Student: A tryptophan stands out on one helix of this site, in a DinB-like domain-containing protein from Actinomycetes. Facing it is a 64-residue minibinder.

Target sequence, possibly one domain of the protein: MAQTDTIGDTIGATPHDALRRRPAPGVWSPQEYLGHLRESMAFHRWLIEQALAEPDPLIPMVDPDASVANAHYNDDDTAELLAQFDRRIGRLAALLAGLDDAAAKQTLTLGERQITVALIARSAWHECHHHHGDMRRALTGADR

Starting binder: LSKIFENEDADLTDEEVAELFEHAGELTDEEFIKALRLLNRYAEKKDPNAAIKVLKAFLRIFPQ

This is the structural model for those sequences.
């Protein structure tokens, strides 16, 4: 089991073919999780921008399994994908750095749930953490 | 950890930064936003050009 503290470390320590292997039917490869995270960071930033632009806008839910299937992330260059993820999380971080308490309390409704800007920001952290865990499990899970 | 948020005007120490990174998943929504502000101020004092890098590290727990 590799000693890795970050998503970048996990990706960098993993051979090309292992990055692209789905460990089971219906379970994404590490590279597919990375592509999803790149898009998720842009989506979280966009959600916050919508909540700040008007009171409680309604945003329809999206299906991440369909998005990953259609995007073919396993065909992308890994270093480029990681660089794009880094840039998108940087843009999100810049937005978050400017939030005051009033902005943090603004809301939108995502599907059937009303959520605050603060929750969206914290959810971006949980997305990175949870999917880093998913990558590790895909590489070193109990089936191994 | 709760001591960090008792005085939002106080600067974080290096030890408090490490504590926030270790316990980030345990923060409430409000505490998370406050942590981002405190981390931003900490980073700007160390190196004004590094603030975004520290916030990026906090959000995704990886170097850059």
């Amino acid at each position: 089991m590799a000693q890795t503290d970050t998503i970048g470390d996990t990706i960098g320590a993993t051979p090309h073919d292992a990055l692209r292997r789905r460990p089971a039917p219906g379970v994404w490869s590490p590279q597919e999780y990375l592509g999803h995270l790149r898009e998720s960071m842009a989506f979280h930033r966009w959600l916050i921008e919508q909540a700040l632009a008007e009171p409680d806008p309604l945003i329809p839910m999206v299906d991440p399994d369909a998005s990953v299937a259609n995007a073919h992330y396993n065909d992308d260059d890994t270093a480029e994908l990681l660089a794009q993820f880094d840039r998108r999380i940087g843009r999100l971080a810049a937005l978050l750095a400017g939030l005051d308490d009033a902005a943090a309390k603004q809301t939108l409704t995502l599907g059937e749930r009303q959520i605050t800007v603060a929750l969206i920001a914290r959810s971006a952290w949980h997305e990175c953490h949870h999917h880093h865990g998913d990558m590790r499990r895909a590489l070193t899970g109990a089936d191994r | 950890l709760s001591k960090i948020f008792e005085n939002e005007d106080a600067d974080l120490t290096d030890e408090e930064v490490a504590e926030l990174f270790e316990h980030a998943g345990e923060l409430t929504d409000e505490e998370f936003i406050k942590a981002l502000r405190l981390l931003n101020r900490y980073a700007e004092k160390k190196d004004p050009n590094a603030a975004i890098k520290v916030l990026k590290a906090f959000l995704r727990i990886f170097p850059q």

How do the two fit together?

Tutor: That tryptophan is the target's W125, where the binder's second, third and fourth helices converge. Helix 3 also lies against the target's A118 and R122, while helix 4 runs along its I89, A93 and L96. All structures and binding effects here are inferred by computation, not observed.

Student: The first step is A24F, in helix 2, where the binder's alanine rests against target W125. What happens?

Tutor: Predicted affinity falls, and the variant has no reliable placement on the target. Alanine's methyl group probably fills a space too tight for a phenyl ring. The starting binder remains the current lead.

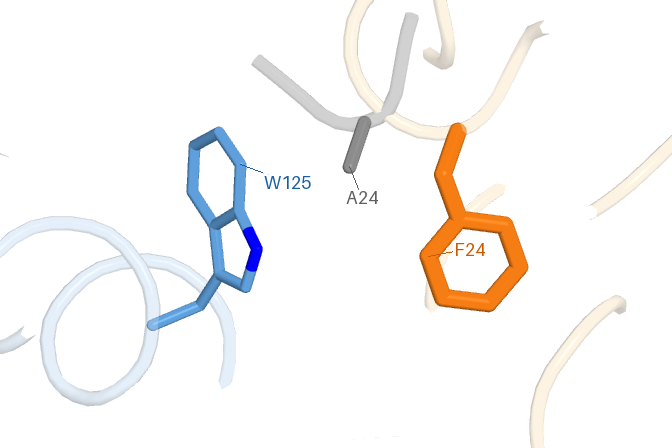
A24F beside target W125, with the old side chain in gray, the new one in orange and the target in blue. These views use one predicted model apiece and draw its polar contacts as dashes; the text follows the consensus of the predictions, so the two can differ.

Student: What about D29F? This helix 3 aspartate touches the target's A118, L119 and R122, forming a salt bridge with the arginine.

Tutor: There is a steep fall in predicted affinity, and the binding arrangement becomes uncertain. Phenylalanine cannot pair with the arginine's charge and is much bulkier, either of which could be responsible. D29 stays.

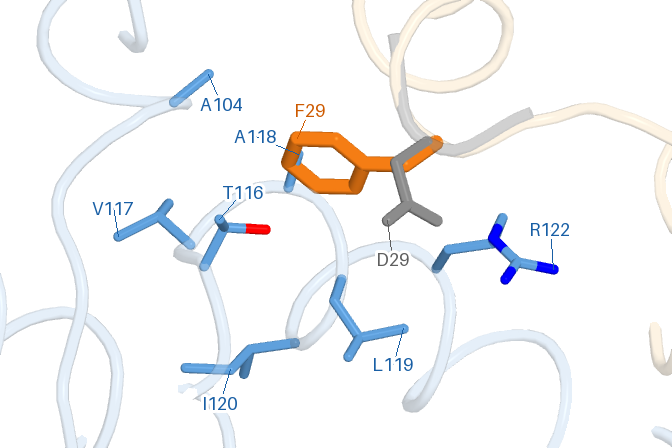
D29F overlaid on the earlier pose, near target A118, L119 and R122.

Student: In helix 4, the binder's L59 meets target I89, A93 and L96. How does L59F fare?

Tutor: Predicted affinity rises, making this the current lead. The ring keeps target I89 and L96, gives up A93, and reaches A124, W125 and C128. It seems to fill a hydrophobic pocket between two target helices more fully than leucine. Nearby, the binder's F58 gains contact with target W125, and its F62 with target C128.

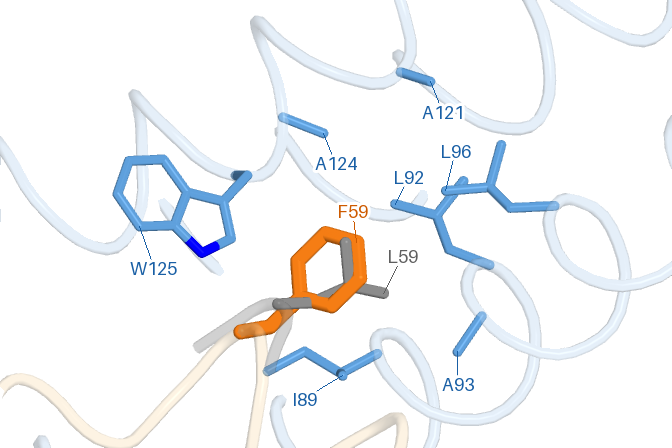
L59F among target I89, A93, L96, A124 and W125.

Student: With F59 in place, the next substitution is A24W, again replacing the alanine against target W125. What follows?

Tutor: Predicted affinity falls sharply, with no dependable bound structure. Both aromatic replacements do worse than alanine, which supports the idea that there is little room here. A24 is kept.

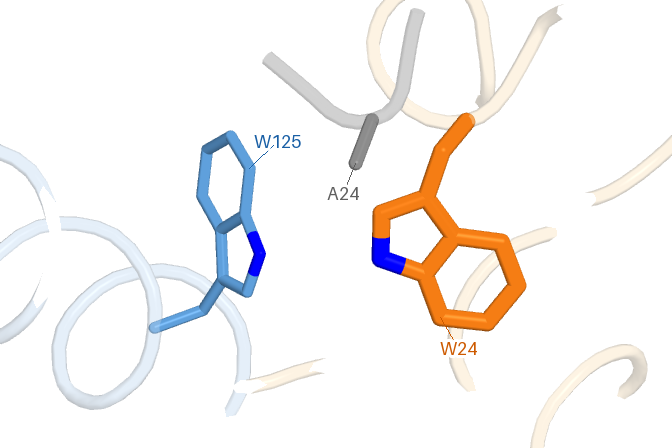
A24W next to target W125.

Student: Suppose F32L and K56L come together. The binder's F32, in helix 3, touches target A121, R122 and W125. Its K56, in helix 4, lies along target I89 and G90 and forms a salt bridge with D86.

Tutor: The pair brings a large fall in predicted affinity and is dropped. No clear docking emerges. Losing the aromatic ring beside target W125 is a plausible cause, but this step cannot separate the two substitutions.

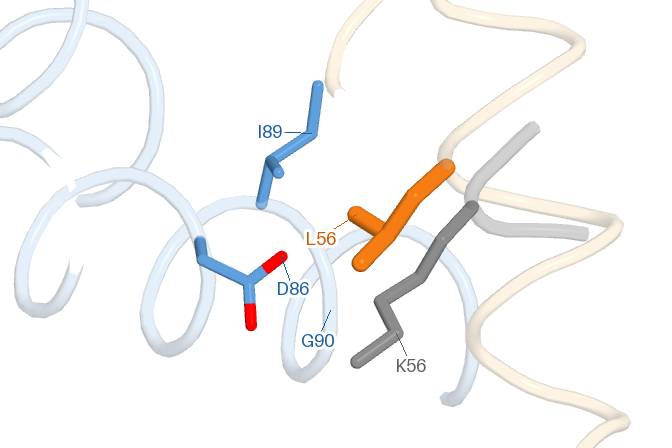
K56L with target D86, I89 and G90.

Student: And F58Y? This helix 4 phenylalanine leans on target W125 and hydrogen-bonds to it through the backbone.

Tutor: Predicted affinity is about level, so F58 stays. Tyrosine retains the backbone hydrogen bond but loses the packing, which suggests that this particular side-chain contact adds little.

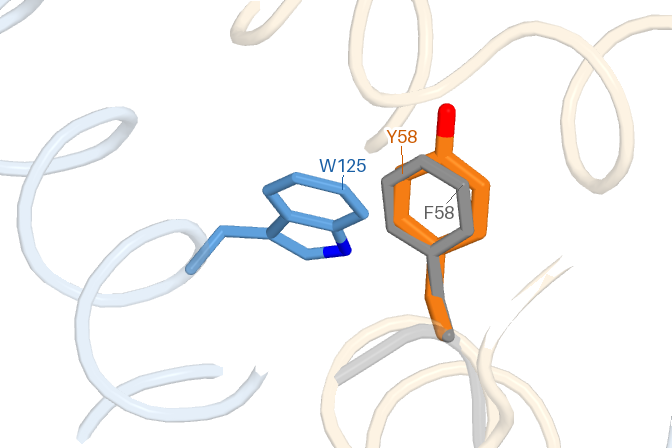
F58Y alongside target W125.

Student: What does K56A do alone, replacing the lysine that pairs with target D86 and touches I89 and G90?

Tutor: It leaves predicted affinity essentially unchanged, and the current lead stands. Alanine only grazes target I89, G90 and A93. The binder's F59 gains a backbone hydrogen bond to target H129, and its F62 trades target C128 for R136. The salt bridge looks dispensable, unless those shifts compensate for it.

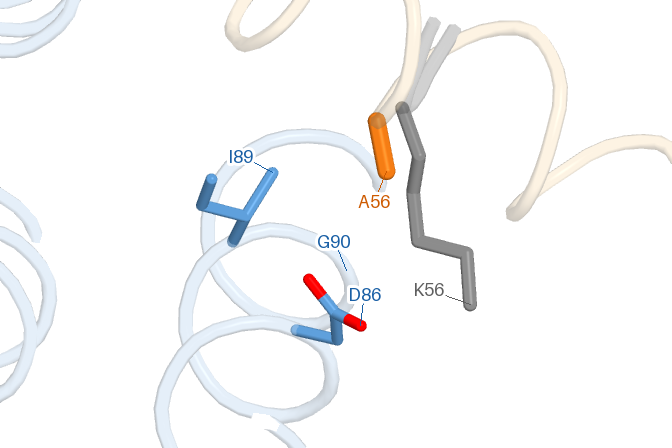
K56A near target D86, I89 and G90.

Student: How about K56Q, at that same lysine facing target D86?

Tutor: Predicted affinity holds steady, and lysine is retained. Glutamine still lies against target I89 and G90, and it hydrogen-bonds to the backbone of D86. A positive charge appears unnecessary here.

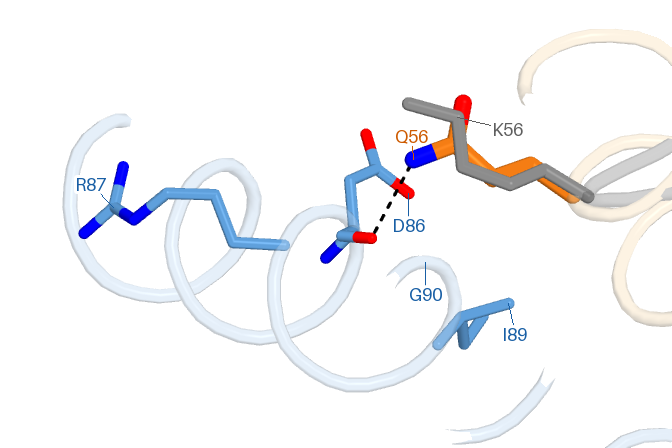
K56Q with target D86, R87, I89 and G90.

Student: Next is F59H. The binder's phenylalanine sits among target I89, L96, A124, W125 and C128. What is the result?

Tutor: Predicted affinity falls a long way, and the binder's position can no longer be trusted. Histidine is aromatic too, but smaller and polar, and burying its nitrogens in such greasy surroundings is probably costly. F59 remains.

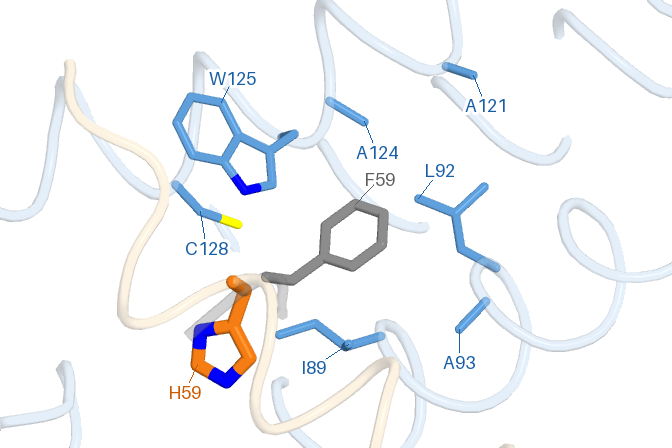
F59H overlaid on the earlier pose, among target I89, A124, W125 and C128.

Student: Back at the lysine beside target D86, I89 and G90, what comes of K56N?

Tutor: Here predicted affinity falls, so it is set aside. Asparagine touches target I89 and hydrogen-bonds to the backbone of G90. The salt bridge is gone, but alanine and glutamine lose it without penalty, and the shifts at binder F59 and F62 match those with alanine. The contacts don't explain this one.

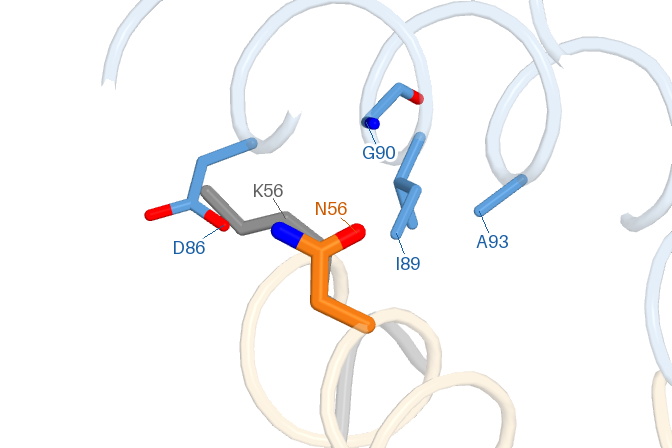
K56N beside target D86, I89, G90 and A93.

Student: The binder's G25, in helix 2, only brushes target W125. What does G25I do?

Tutor: It produces a rise in predicted affinity and joins F59 in the current lead. Isoleucine settles against target W125 and H126, probably covering surface that glycine leaves open. Replacing a flexible glycine may also steady the helix. Neighbors can differ: position 25 accepts a larger side chain, while position 24 seems cramped.

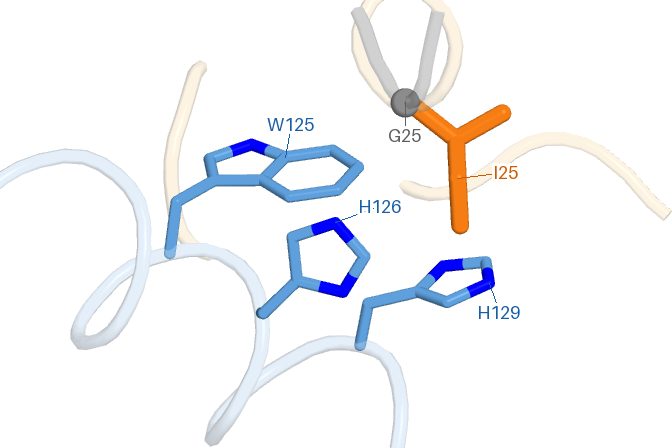
G25I with target W125, H126 and H129.

Student: In the loop that follows, the binder's L27 has only glancing contact with target R122. How does L27W compare?

Tutor: Predicted affinity falls heavily, and leucine stays. The new residue makes a backbone hydrogen bond to target R122, and binder R60 gains a backbone-to-backbone bond with target I7. Those gains don't account for the loss, though the loop may accommodate so large a ring poorly.

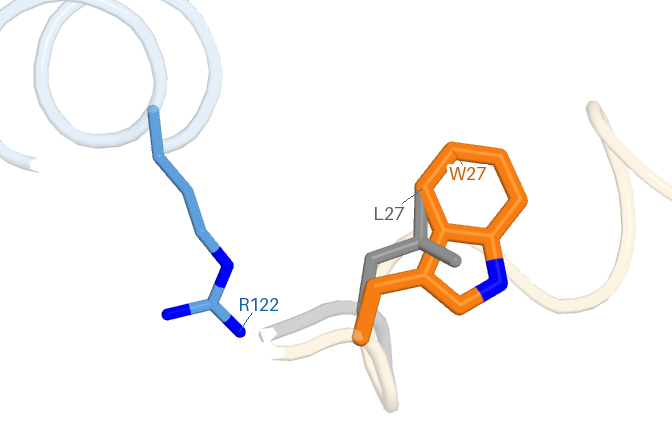
L27W near target R122.

Student: Then F62L, in the binder's tail. The phenylalanine touches target I7, W125, C128, H129 and H132, and its backbone bonds to that of target D5.

Tutor: Predicted affinity hardly moves, and the current lead keeps F62. Yet leucine merely skims target T6 and D86. Binder R60 also rearranges, leaving target D86 and I89 to bond with the backbones of D5 and I7, close to the like charge of R136. The new bonds may offset the lost packing.

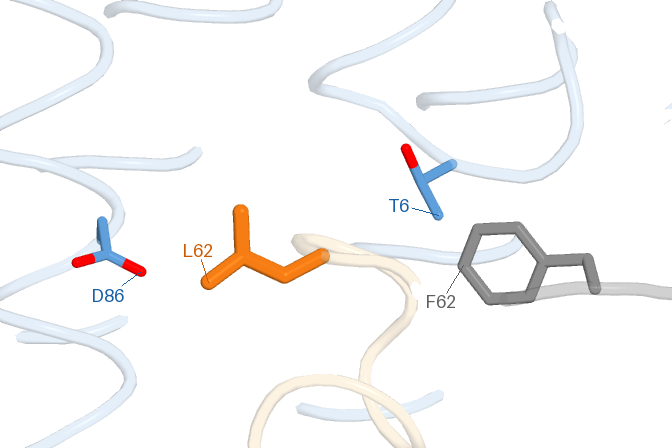
F62L near target T6 and D86, with the old binder overlaid on the new pose.

Student: What about F32E, replacing the helix 3 ring against target A121, R122 and W125?

Tutor: The fall in predicted affinity is large, and no convincing complex forms in the model. Although target R122 offers an opposite charge, glutamate would probably be partly buried where a hydrophobic ring fits better. F32 is kept.

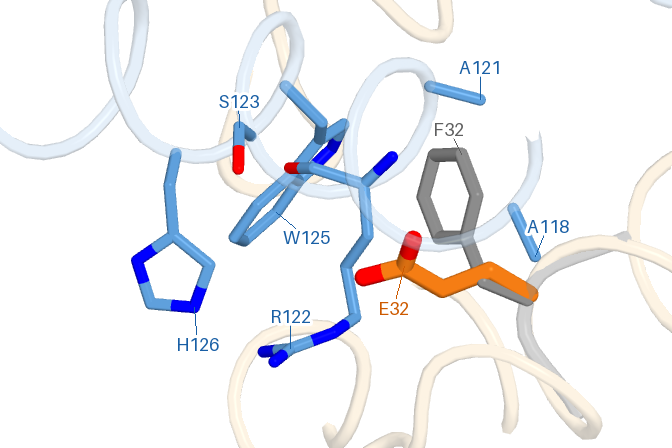
F32E overlaid on the earlier pose, by target A121, R122 and W125.

Student: And F62M, at the tail phenylalanine that reaches target W125, H129 and their neighbors?

Tutor: Predicted affinity falls, so the current lead is unchanged. Methionine makes only faint contact with target T6. Like leucine, it loses the ring's packing, but without the new bonds from binder R60, which might explain the difference.

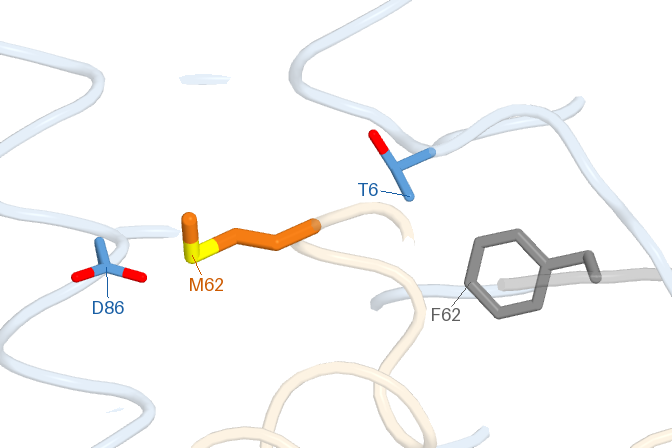
F62M near target T6 and D86, with the old binder overlaid on the new pose.

Student: Now L27T with D29V. The binder's leucine grazes target R122, while its aspartate forms a salt bridge with that arginine and touches target A118 and L119.

Tutor: Together they make predicted affinity fall, and neither is carried forward. Valine keeps target A118 and L119 but loses the salt bridge. Binder T27 and I25 gain backbone hydrogen bonds to target R122, while binder L55 reaches target A97 and binder R60 bonds to the backbone of target I7. The lost charge pair would fit the D29F result too, though neither step isolates it.

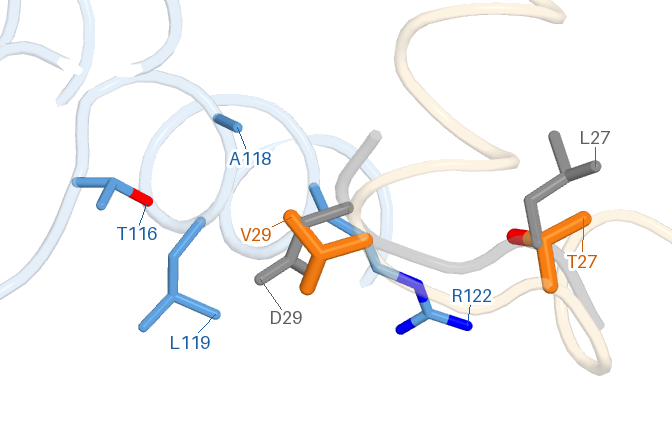
L27T and D29V with target T116, A118, L119 and R122.

Student: What of R60T with I61A? The arginine ends binder helix 4, pairing with target D86 and touching I89. The isoleucine after it rests on target T4 and T6.

Tutor: Predicted affinity rises, and both enter the current lead. Threonine nestles against target I7 and F85, and its backbone hydrogen-bonds to H132 and to the backbone of I7. Alanine lightly touches target T4, D5, T6 and H132. Smaller side chains may let the binder lie closer to the target's N-terminal stretch, but the credit belongs to the pair.

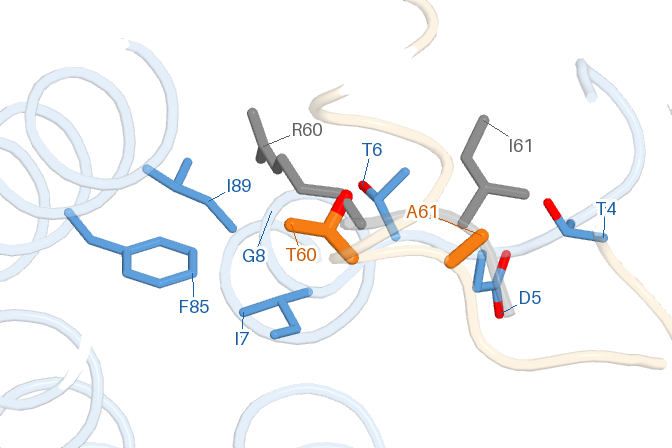
R60T and I61A among target T4, D5, T6, I7, F85 and I89.

Student: Which design ranks highest overall?

Tutor: The one carrying G25I, L59F, R60T and I61A. Its predicted affinity is far above that of the starting binder, and its interface is modelled with confidence.

Final binder: LSKIFENEDADLTDEEVAELFEHAIELTDEEFIKALRLLNRYAEKKDPNAAIKVLKAFFTAFPQ

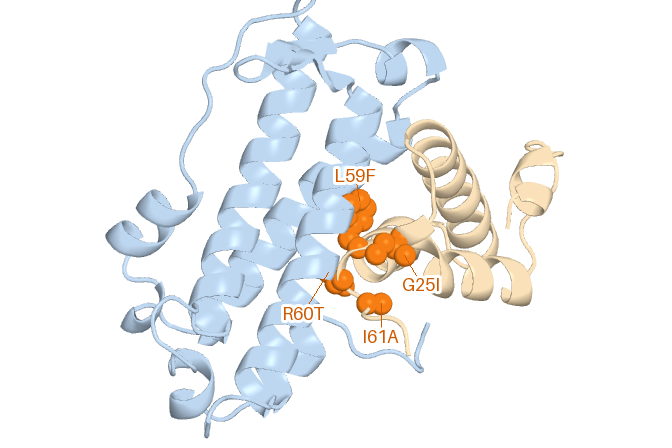
The whole final complex, with the target pale blue, the binder pale orange and the side chains that differ from the start as orange spheres.

Student: So what does this target want from a binder?

Tutor: The predictions favor a close hydrophobic fit around target W125. On the binder, that means a small alanine at 24, isoleucine at 25, and phenylalanines at 32 and 59, with F59 spanning the pocket from target I89 to C128. They also favor aspartate at binder position 29, opposite target R122, and the compact T60 and A61 pair beside the target's N-terminal stretch.

The binder's I33, L36, I52 and L55 add packing, and its R37 pairs with target D101, though no step tests these. There is some latitude elsewhere in the binder: 56 tolerates alanine or glutamine, 58 tyrosine, and 62 leucine.

The predictions argue against aromatic bulk at binder positions 24, 27 and 29, asparagine at 56, and methionine at 62. They also strongly disfavor putting a charged or polar side chain, such as glutamate at 32 or histidine at 59, into the hydrophobic center of the interface.